# Side-chain swaps in a minibinder against SAP18

The target was histone deacetylase complex subunit SAP18 from *Tieghemiomyces parasiticus*.

Target sequence: MAANTKQYDDSAFLQSAVDRERSTPFLLRIFYNFGSNNALSKYNARRQNLPNELQVYTWRDATLKEIASLIQEVVKEARSPTATLRFHLVYPNPLLNQYSEKPLGTVVNGAVSPSDKLTLADCRLVIGDFLDVAILTGAVDTRSHSQSPDSPQSDHNSDSEHQAKKPRRDV

Starting minibinder: MYKVSPVYAVDTLALEKIEFPDGSTAHAIIYMKKGRPKKYWIADEDENIKSFDDEESMLRYLRRLEREYARR

Predicted starting complex, target first:
């Protein structure tokens, strides 16, 4: 271990290299929505009205890809092969005495994106911040996937033309 | 007796909900490495989190919580 070399700030180094067996996970509240991210006004309202909440325990070295996997375990629409999850950070802004938001990136099922590897630490998430996640599925089932280029949601690779999926037919 | 139900599980992490007879709840957080549980935590409804190196000590704590909740 390099802790004895004296050229490193051991506390900062240990913080960036999370040892999950020795670190207590923290609660992260995730608010998701279909088709768009939740409006910031919903966080700032006197009585919050955010019906789609997932609470996870995680560490600051968790990537957006890892968080997406947790969402997919609970939210069936997030498991669609063509789903896109768009992440925003929601945090208190003391200058405004209100919550503010910052876009973080997207995780696209079936593809690799740069945001996949962003950690919560890279995003500067602190305990108590929220994630807001838009779940974007491609299929509008009224059109049968006949090669419409504007149907990103629920779109199963576009190769699966002609069929709407089944909600509980998931394998 | 308390009831345990899964909330989610991925390759490295599982979360279970625990419901006590009096209506109180807790969560068990299980870190897995190479397919084997390595560390356990219990988060009670007051957001206190305790860690455990093995399942037996975690289960003993859960029974202690159940007794505590039953008398309040």
């Amino acid at each position: 271990m390099a802790a004895n070399t004296k050229q490193y700030d051991d506390s900062a180094f240990l913080q960036s290299a999370v040892d999950r067996e020795r670190s207590t996970p923290f609660l992260l509240r995730i608010f998701y929505n279909f088709g768009s991210n939740n409006a910031l006004s919903k966080y700032n309202a006197r009585r919050q009205n955010l019906p789609n909440e997932l609470q996870v325990y995680t560490w600051r070295d968790a990537t957006l890809k890892e968080i997406a996997s947790l969402i997919q375990e609970v939210v069936k629409e997030a498991r669609s092969p063509t789903a896109t999850l768009r992440f925003h950070l929601v945090y208190p802004n003391p200058l405004l005495n209100q919550y503010s938001e910052k876009p973080l990136g997207t995780v696209v099922n079936g593809a690799v994106s740069p945001s996949d590897k962003l950690t919560l630490a890279d995003c500067r998430l602190v305990i108590g911040d929220f994630l807001d996640v838009a779940i974007l599925t491609g299929a509008v089932d009224t059109r049968s996937h006949s090669q419409s280029p504007d149907s990103p949601q629920s779109d199963h690779n576009s190769d699966s033309e002609h069929q709407a999926k089944k909600p509980r037919r998931d394998v | 007796m308390y009831k345990v139900s899964p909330v989610y599980a991925v390759d490295t992490l599982a979360l279970e909900k625990i419901e006590f007879p009096d209506g109180s709840t807790a969560h068990a957080i299980i870190y897995m490495k190479k397919g084997r549980p390595k560390k356990y935590w219990i988060a009670d409804e007051d957001e206190n989190i305790k860690s455990f190196d093995d399942e037996e000590s975690m289960l003993r704590y859960l029974r202690r919580l159940e007794r505590e909740y039953a008398r309040r």

All structures and binding outcomes described here were computed predictions, and none was measured experimentally.

## 1. I29M + Y31L

I29M + Y31L was predicted to bind more weakly than the starting design, which remained the reference, the best design so far. On the binder's third strand, M29 kept isoleucine's contacts with target P25 and Y57. L31 still met target R20 and E21 but no longer reached W59. Losing that aromatic partner may have mattered, although the swaps were not separated.

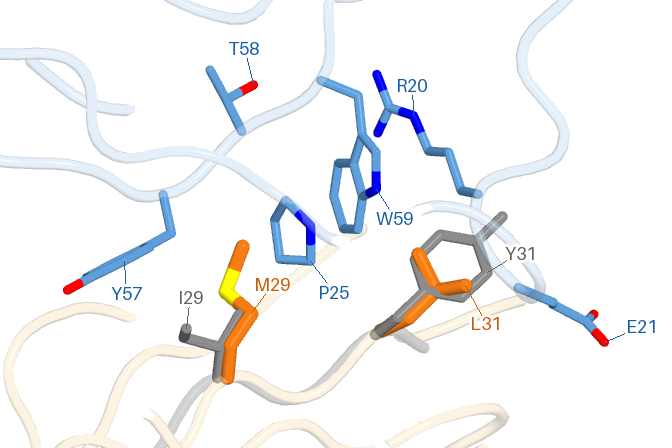
I29M + Y31L near target R20, E21, P25, Y57 and W59, with old side chains gray, new ones orange and target residues blue. Throughout, dashed lines are the polar contacts of just the one model drawn; the text follows the consensus of the predictions, so the two can differ.

## 2. A43Q

A43Q was predicted to be neutral and was not kept. Like alanine, the glutamine on strand 4 lay against target Y57, and it added a hydrogen bond to that residue. Elsewhere, binder T12 gained a hydrogen bond to target E66, while binder K33 lost its salt bridge to target E21.

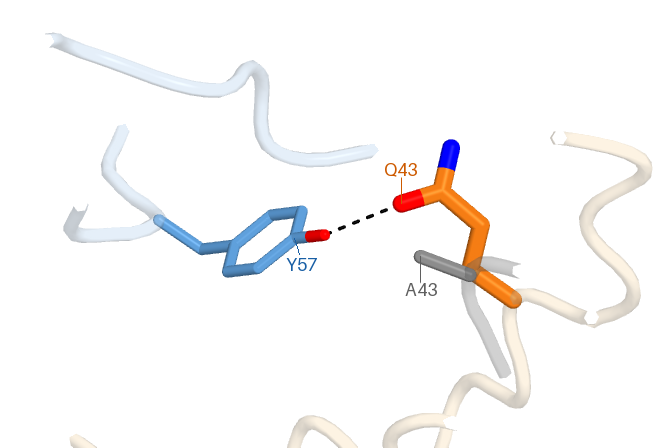
A43Q beside target Y57.

## 3. H27R + I29K + K33H + K39Q

H27R + I29K + K33H + K39Q was expected to hurt greatly, and the variant could not be placed reliably on the target. In the reference, binder H27 grazed target Y57, I29 rested on target P25 and Y57, and K33 and K39 engaged the side chain and backbone, respectively, of target E21. A charge in the nonpolar site of I29 was one plausible cause.

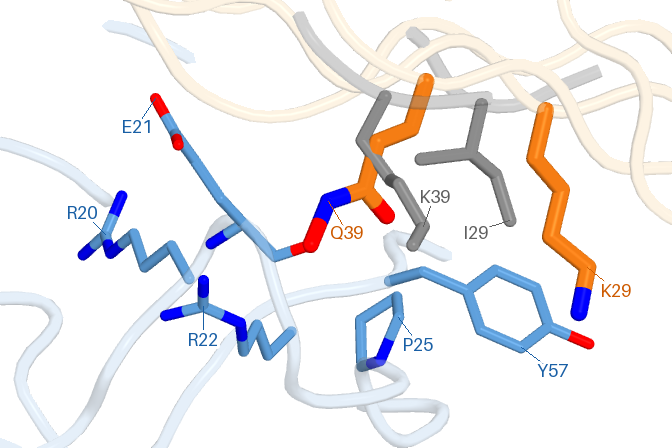
K39Q and I29K with target E21, P25 and Y57.

## 4. I29Y + W41M

I29Y + W41M was predicted to be strongly deleterious, and the binder adopted a different pose. Its W41, on strand 4, had spanned target T24, P25 and W59, whereas methionine found no lasting partner. Binder Y29 kept target P25 but lost Y57. Removing the broad indole, enlarging its neighbor, or both probably spoiled the fit.

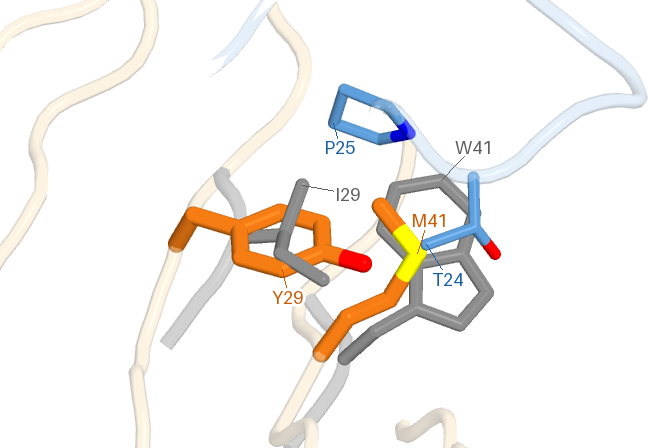
W41M + I29Y near target T24 and P25, with the old binder laid onto the new pose.

## 5. K33Q

K33Q left predicted binding about the same, and the reference stood. The lysine on strand 3 had formed a salt bridge with target E21, which glutamine only brushed. The ion pair therefore seemed to contribute little, as is common where water competes for surface charges.

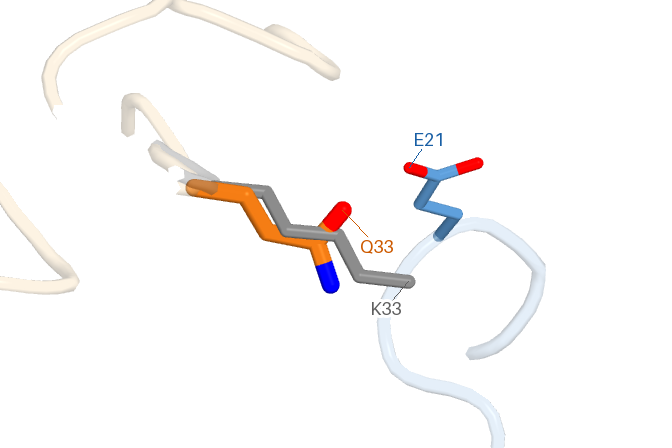
K33Q beside target E21.

## 6. A9V + T12I + W41F + I49Y

A9V + T12I + W41F + I49Y was predicted to bind far more weakly and gave no dependable complex. Binder A9 and T12 had made only glancing contacts, while W41 and I49 both leaned on target T24. Phenylalanine may have covered too little of tryptophan's site, but the other swaps could also have been responsible.

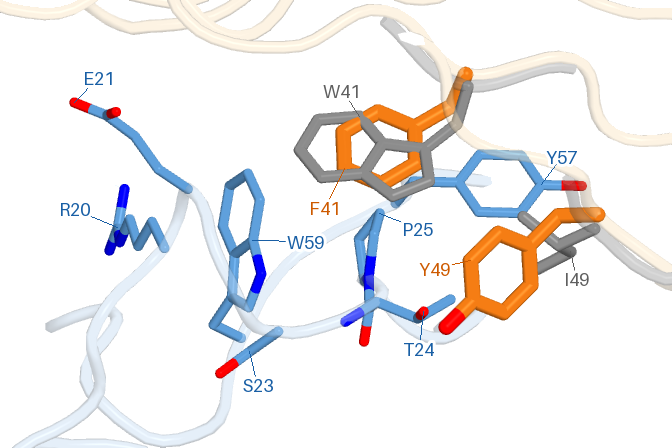
W41F and I49Y laid onto the reference pose near target T24, P25, Y57 and W59.

## 7. A9G

A9G was predicted to be neutral and was not carried forward. Both alanine and glycine on strand 1 merely skimmed target E73. The pose shifted and binder Y8 lost its contact with E73, yet the methyl group appeared dispensable overall.

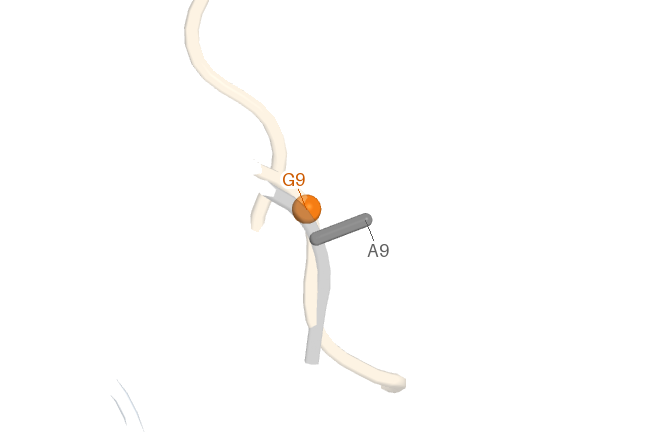
A9G, with no target residue close enough to be drawn.

## 8. Y8L + Y31W

Y8L + Y31W was expected to hurt severely, leaving the binder's position uncertain. Its Y8, on strand 1, had nestled among target V56, L70, E73 and V74 and hydrogen-bonded to the backbone of Y57. Leucine lacked the hydroxyl for that bond, and tryptophan may have been too bulky where binder Y31 had met target R20, E21 and W59.

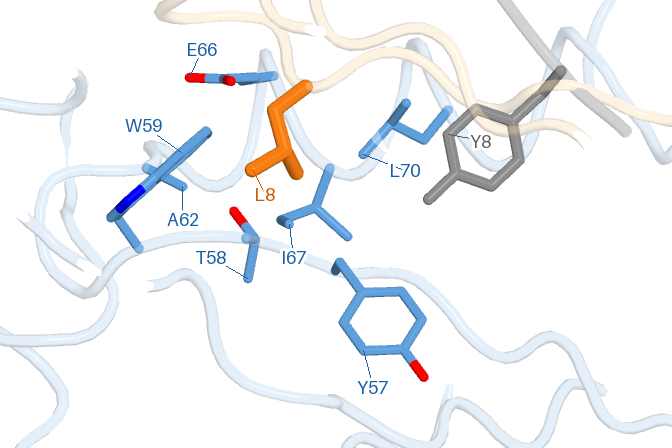
Y8L laid onto the reference pose near target Y57, W59, E66 and L70.

## 9. Y8E + L15V + K39W + W41N

Y8E + L15V + K39W + W41N was predicted to be highly deleterious, and no trustworthy pose emerged. Binder Y8 and W41, both broadly engaged aromatics, became smaller polar residues, probably sacrificing nonpolar burial. The other swaps shortened binder L15, which had touched target Y57, and replaced the lysine that had bonded to the backbone of target E21.

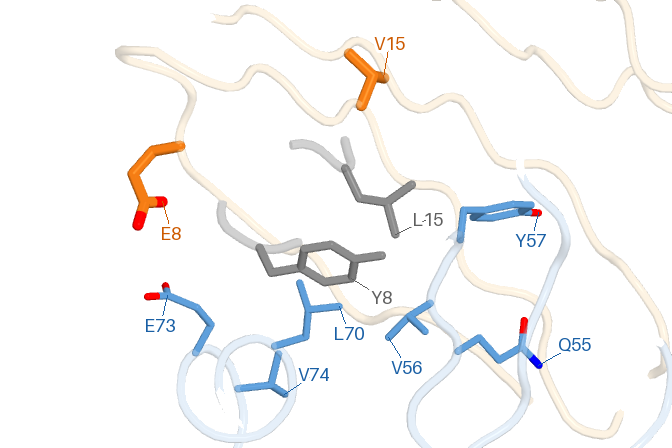
Y8E and L15V laid onto the reference pose near target V56, Y57, L70, E73 and V74.

## 10. L13M + I29W

Much weaker binding was predicted for L13M + I29W, with no reliable placement. Binder L13, on strand 2, had rested against target W59, and binder I29 against target P25 and Y57. Methionine was the milder change, so crowding by tryptophan seemed the likelier cause, though neither was tested alone.

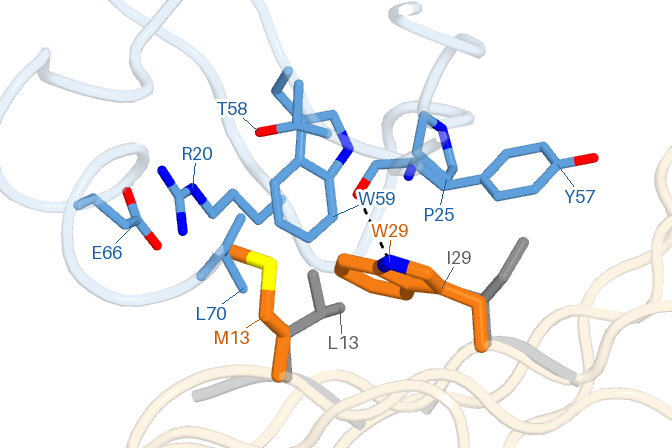
I29W + L13M with target P25, Y57, W59 and L70.

## 11. Y8N

Y8N was predicted to be deleterious and was discarded. Asparagine only grazed target V56, L70, E73 and V74, where tyrosine had fitted closely, and the hydrogen bond to the backbone of target Y57 vanished. Binder K33 also lost its salt bridge. This single swap suggested that the ring, its hydroxyl or both supported the interface.

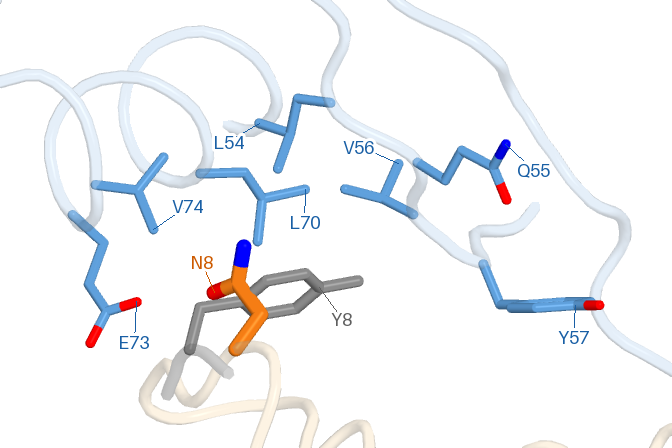
Y8N among target V56, Y57, L70, E73 and V74.

## 12. Y8F + V10D + A43P + I49F

Y8F + V10D + A43P + I49F was expected to hurt greatly, and its binding mode was unresolved. Binder V10 had contacted target L70 and E73, so aspartate would have faced a hydrophobic residue and a like charge. Y8F removed the bonding hydroxyl, proline may have distorted strand 4, and I49F added bulk beside target T24. No single cause could be assigned.

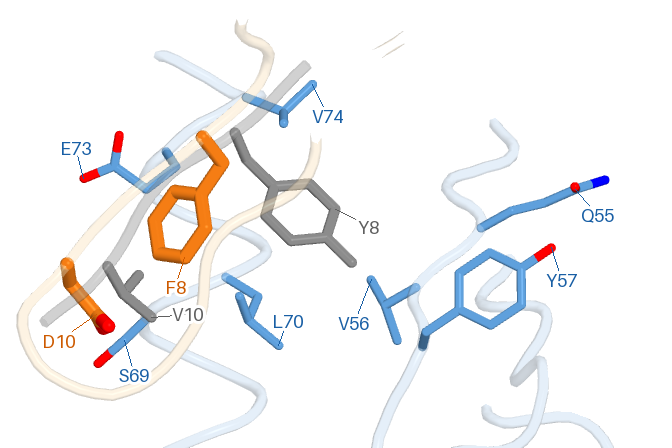
Y8F and V10D laid onto the reference pose near target Y57, S69, L70 and E73.

## 13. L15W

L15W was predicted to bind more weakly than the reference, still the starting design. Leucine on strand 2 had contacted target Y57, and tryptophan extended to Q55 and V56. Binder T12 and L13 gained contacts too, but Y8, I29 and K33 lost theirs with target E73, P25 and E21, respectively. The larger ring apparently won its place at the expense of the surrounding fit.

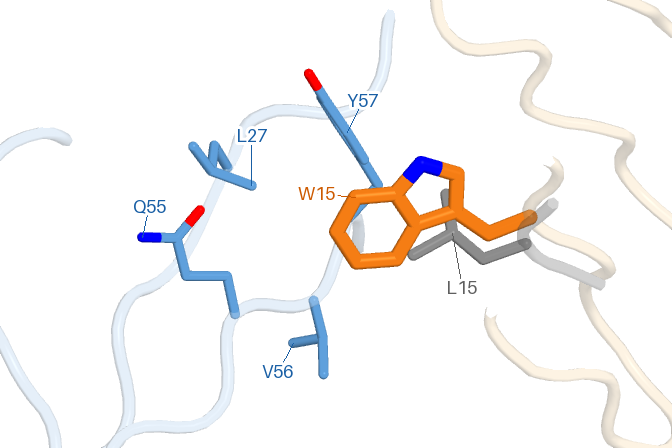
L15W beside target L27, Q55, V56 and Y57.

## 14. M32Y + E47Q

M32Y + E47Q was predicted to be beneficial and became the reference. Neither residue at binder position 32, on strand 3, engaged the target consistently. On strand 5, Q47 lightly brushed target L27, where glutamate had made no lasting contact. These contacts did not explain the gain.

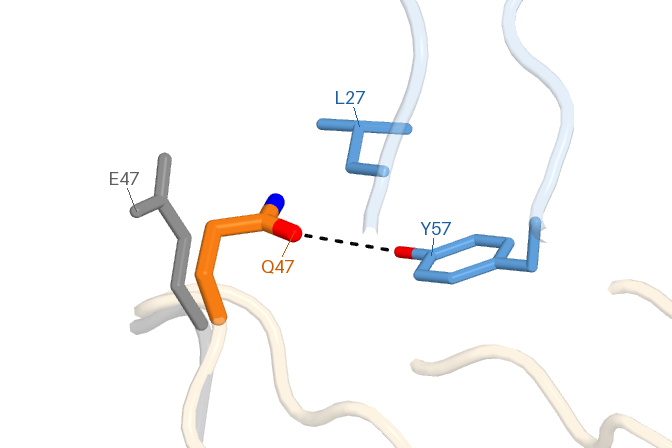
E47Q near target L27 and Y57.

## 15. V10I

V10I was expected to help and was carried forward with M32Y + E47Q. Valine on strand 1 had met target L70 and E73, and isoleucine also reached E66 and S69, probably covering that helix more fully. Binder L13 and K39 gained packing against target L70 and E21, respectively. Binder T12 hydrogen-bonded to target E66, though that bond had also appeared in variants 2 and 13 without a net gain.

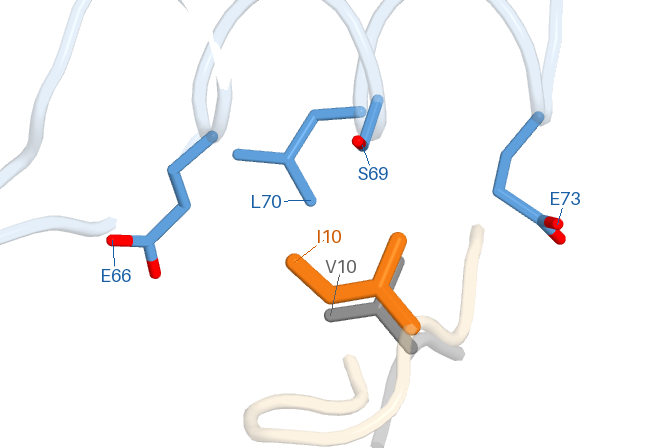
V10I against target E66, S69, L70 and E73.

## 16. L13V + Y31K + K38E + K39Y

L13V + Y31K + K38E + K39Y was predicted to be strongly deleterious and yielded no credible complex. Binder Y31, K38 and K39 had converged on target E21, while binder L13 touched target W59 and L70. Losing the ring at position 31 and both lysines, while placing a negative charge near E21, plausibly undid this patch.

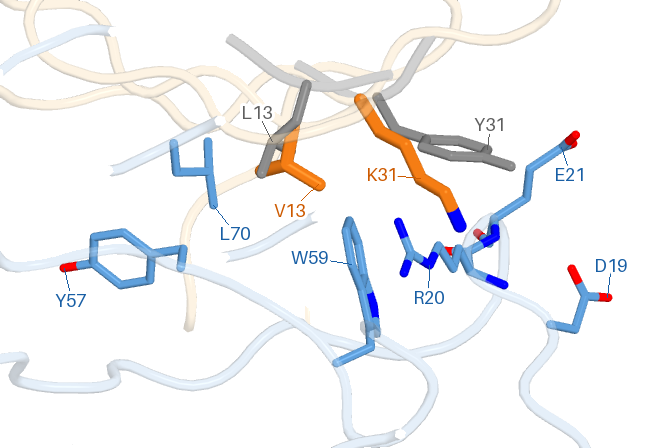
L13V and Y31K laid onto the reference pose near target R20, E21, W59 and L70.

## 17. P6I + A9S + L13T + A28V

P6I + A9S + L13T + A28V was predicted to bind more tightly, and all four swaps joined the reference. Binder S9 formed a backbone hydrogen bond with target E73, which alanine had only skimmed. Binder T13 kept target W59 but lost L70, and positions 6 and 28 stayed out of steady contact. Binder I10 drew away from target E66, and the K33 salt bridge disappeared. The new bond may have helped, as may the strand preference of isoleucine, threonine and valine, but no swap was isolated.

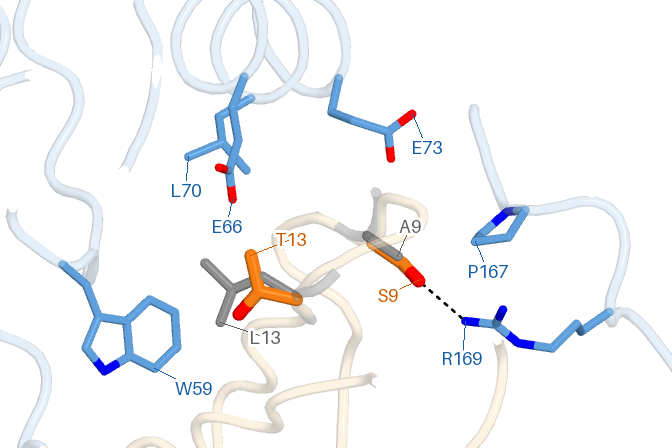
L13T and A9S near target W59, E66, L70 and E73, with the old binder laid onto the new pose.

## What the predictions favored

Variant 17 was the best design overall. It carried P6I + A9S + V10I + L13T + A28V + M32Y + E47Q and was predicted to bind far more tightly than the start, through a confidently modelled interface.

Final sequence: MYKVSIVYSIDTTALEKIEFPDGSTAHVIIYYKKGRPKKYWIADEDQNIKSFDDEESMLRYLRRLEREYARR

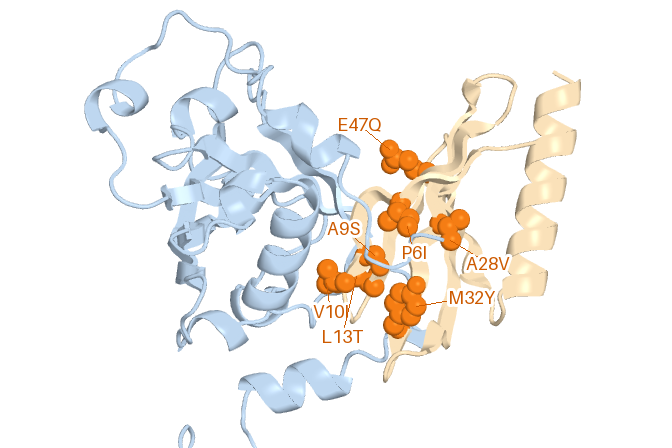
The final complex, with the target pale blue, the binder pale orange and side chains that differ from the start as orange spheres.

The predictions favored a binder sheet presenting three aromatics: Y8 against target V56, L70, E73 and V74 and bonded to the Y57 backbone, Y31 against target R20, E21 and W59, and W41 across target R20, T24, P25 and W59. Only Y8 was probed alone. Around them, the preferred side chains were moderate in size and aliphatic: isoleucine over valine at position 10 on the target helix, and L15 and I29 against target Y57. Threonine was accommodated at position 13. Binder K38 and K39 stayed beside target E21, whereas the K33 salt bridge appeared optional and glutamine at 43 offered no advantage.

The predictions disfavored asparagine at position 8 and tryptophan at 15. With the causes less certain, they also disfavored combinations that replaced Y31 or W41, put charge or a large ring at 29, or set acidic side chains beside target E21 or E73.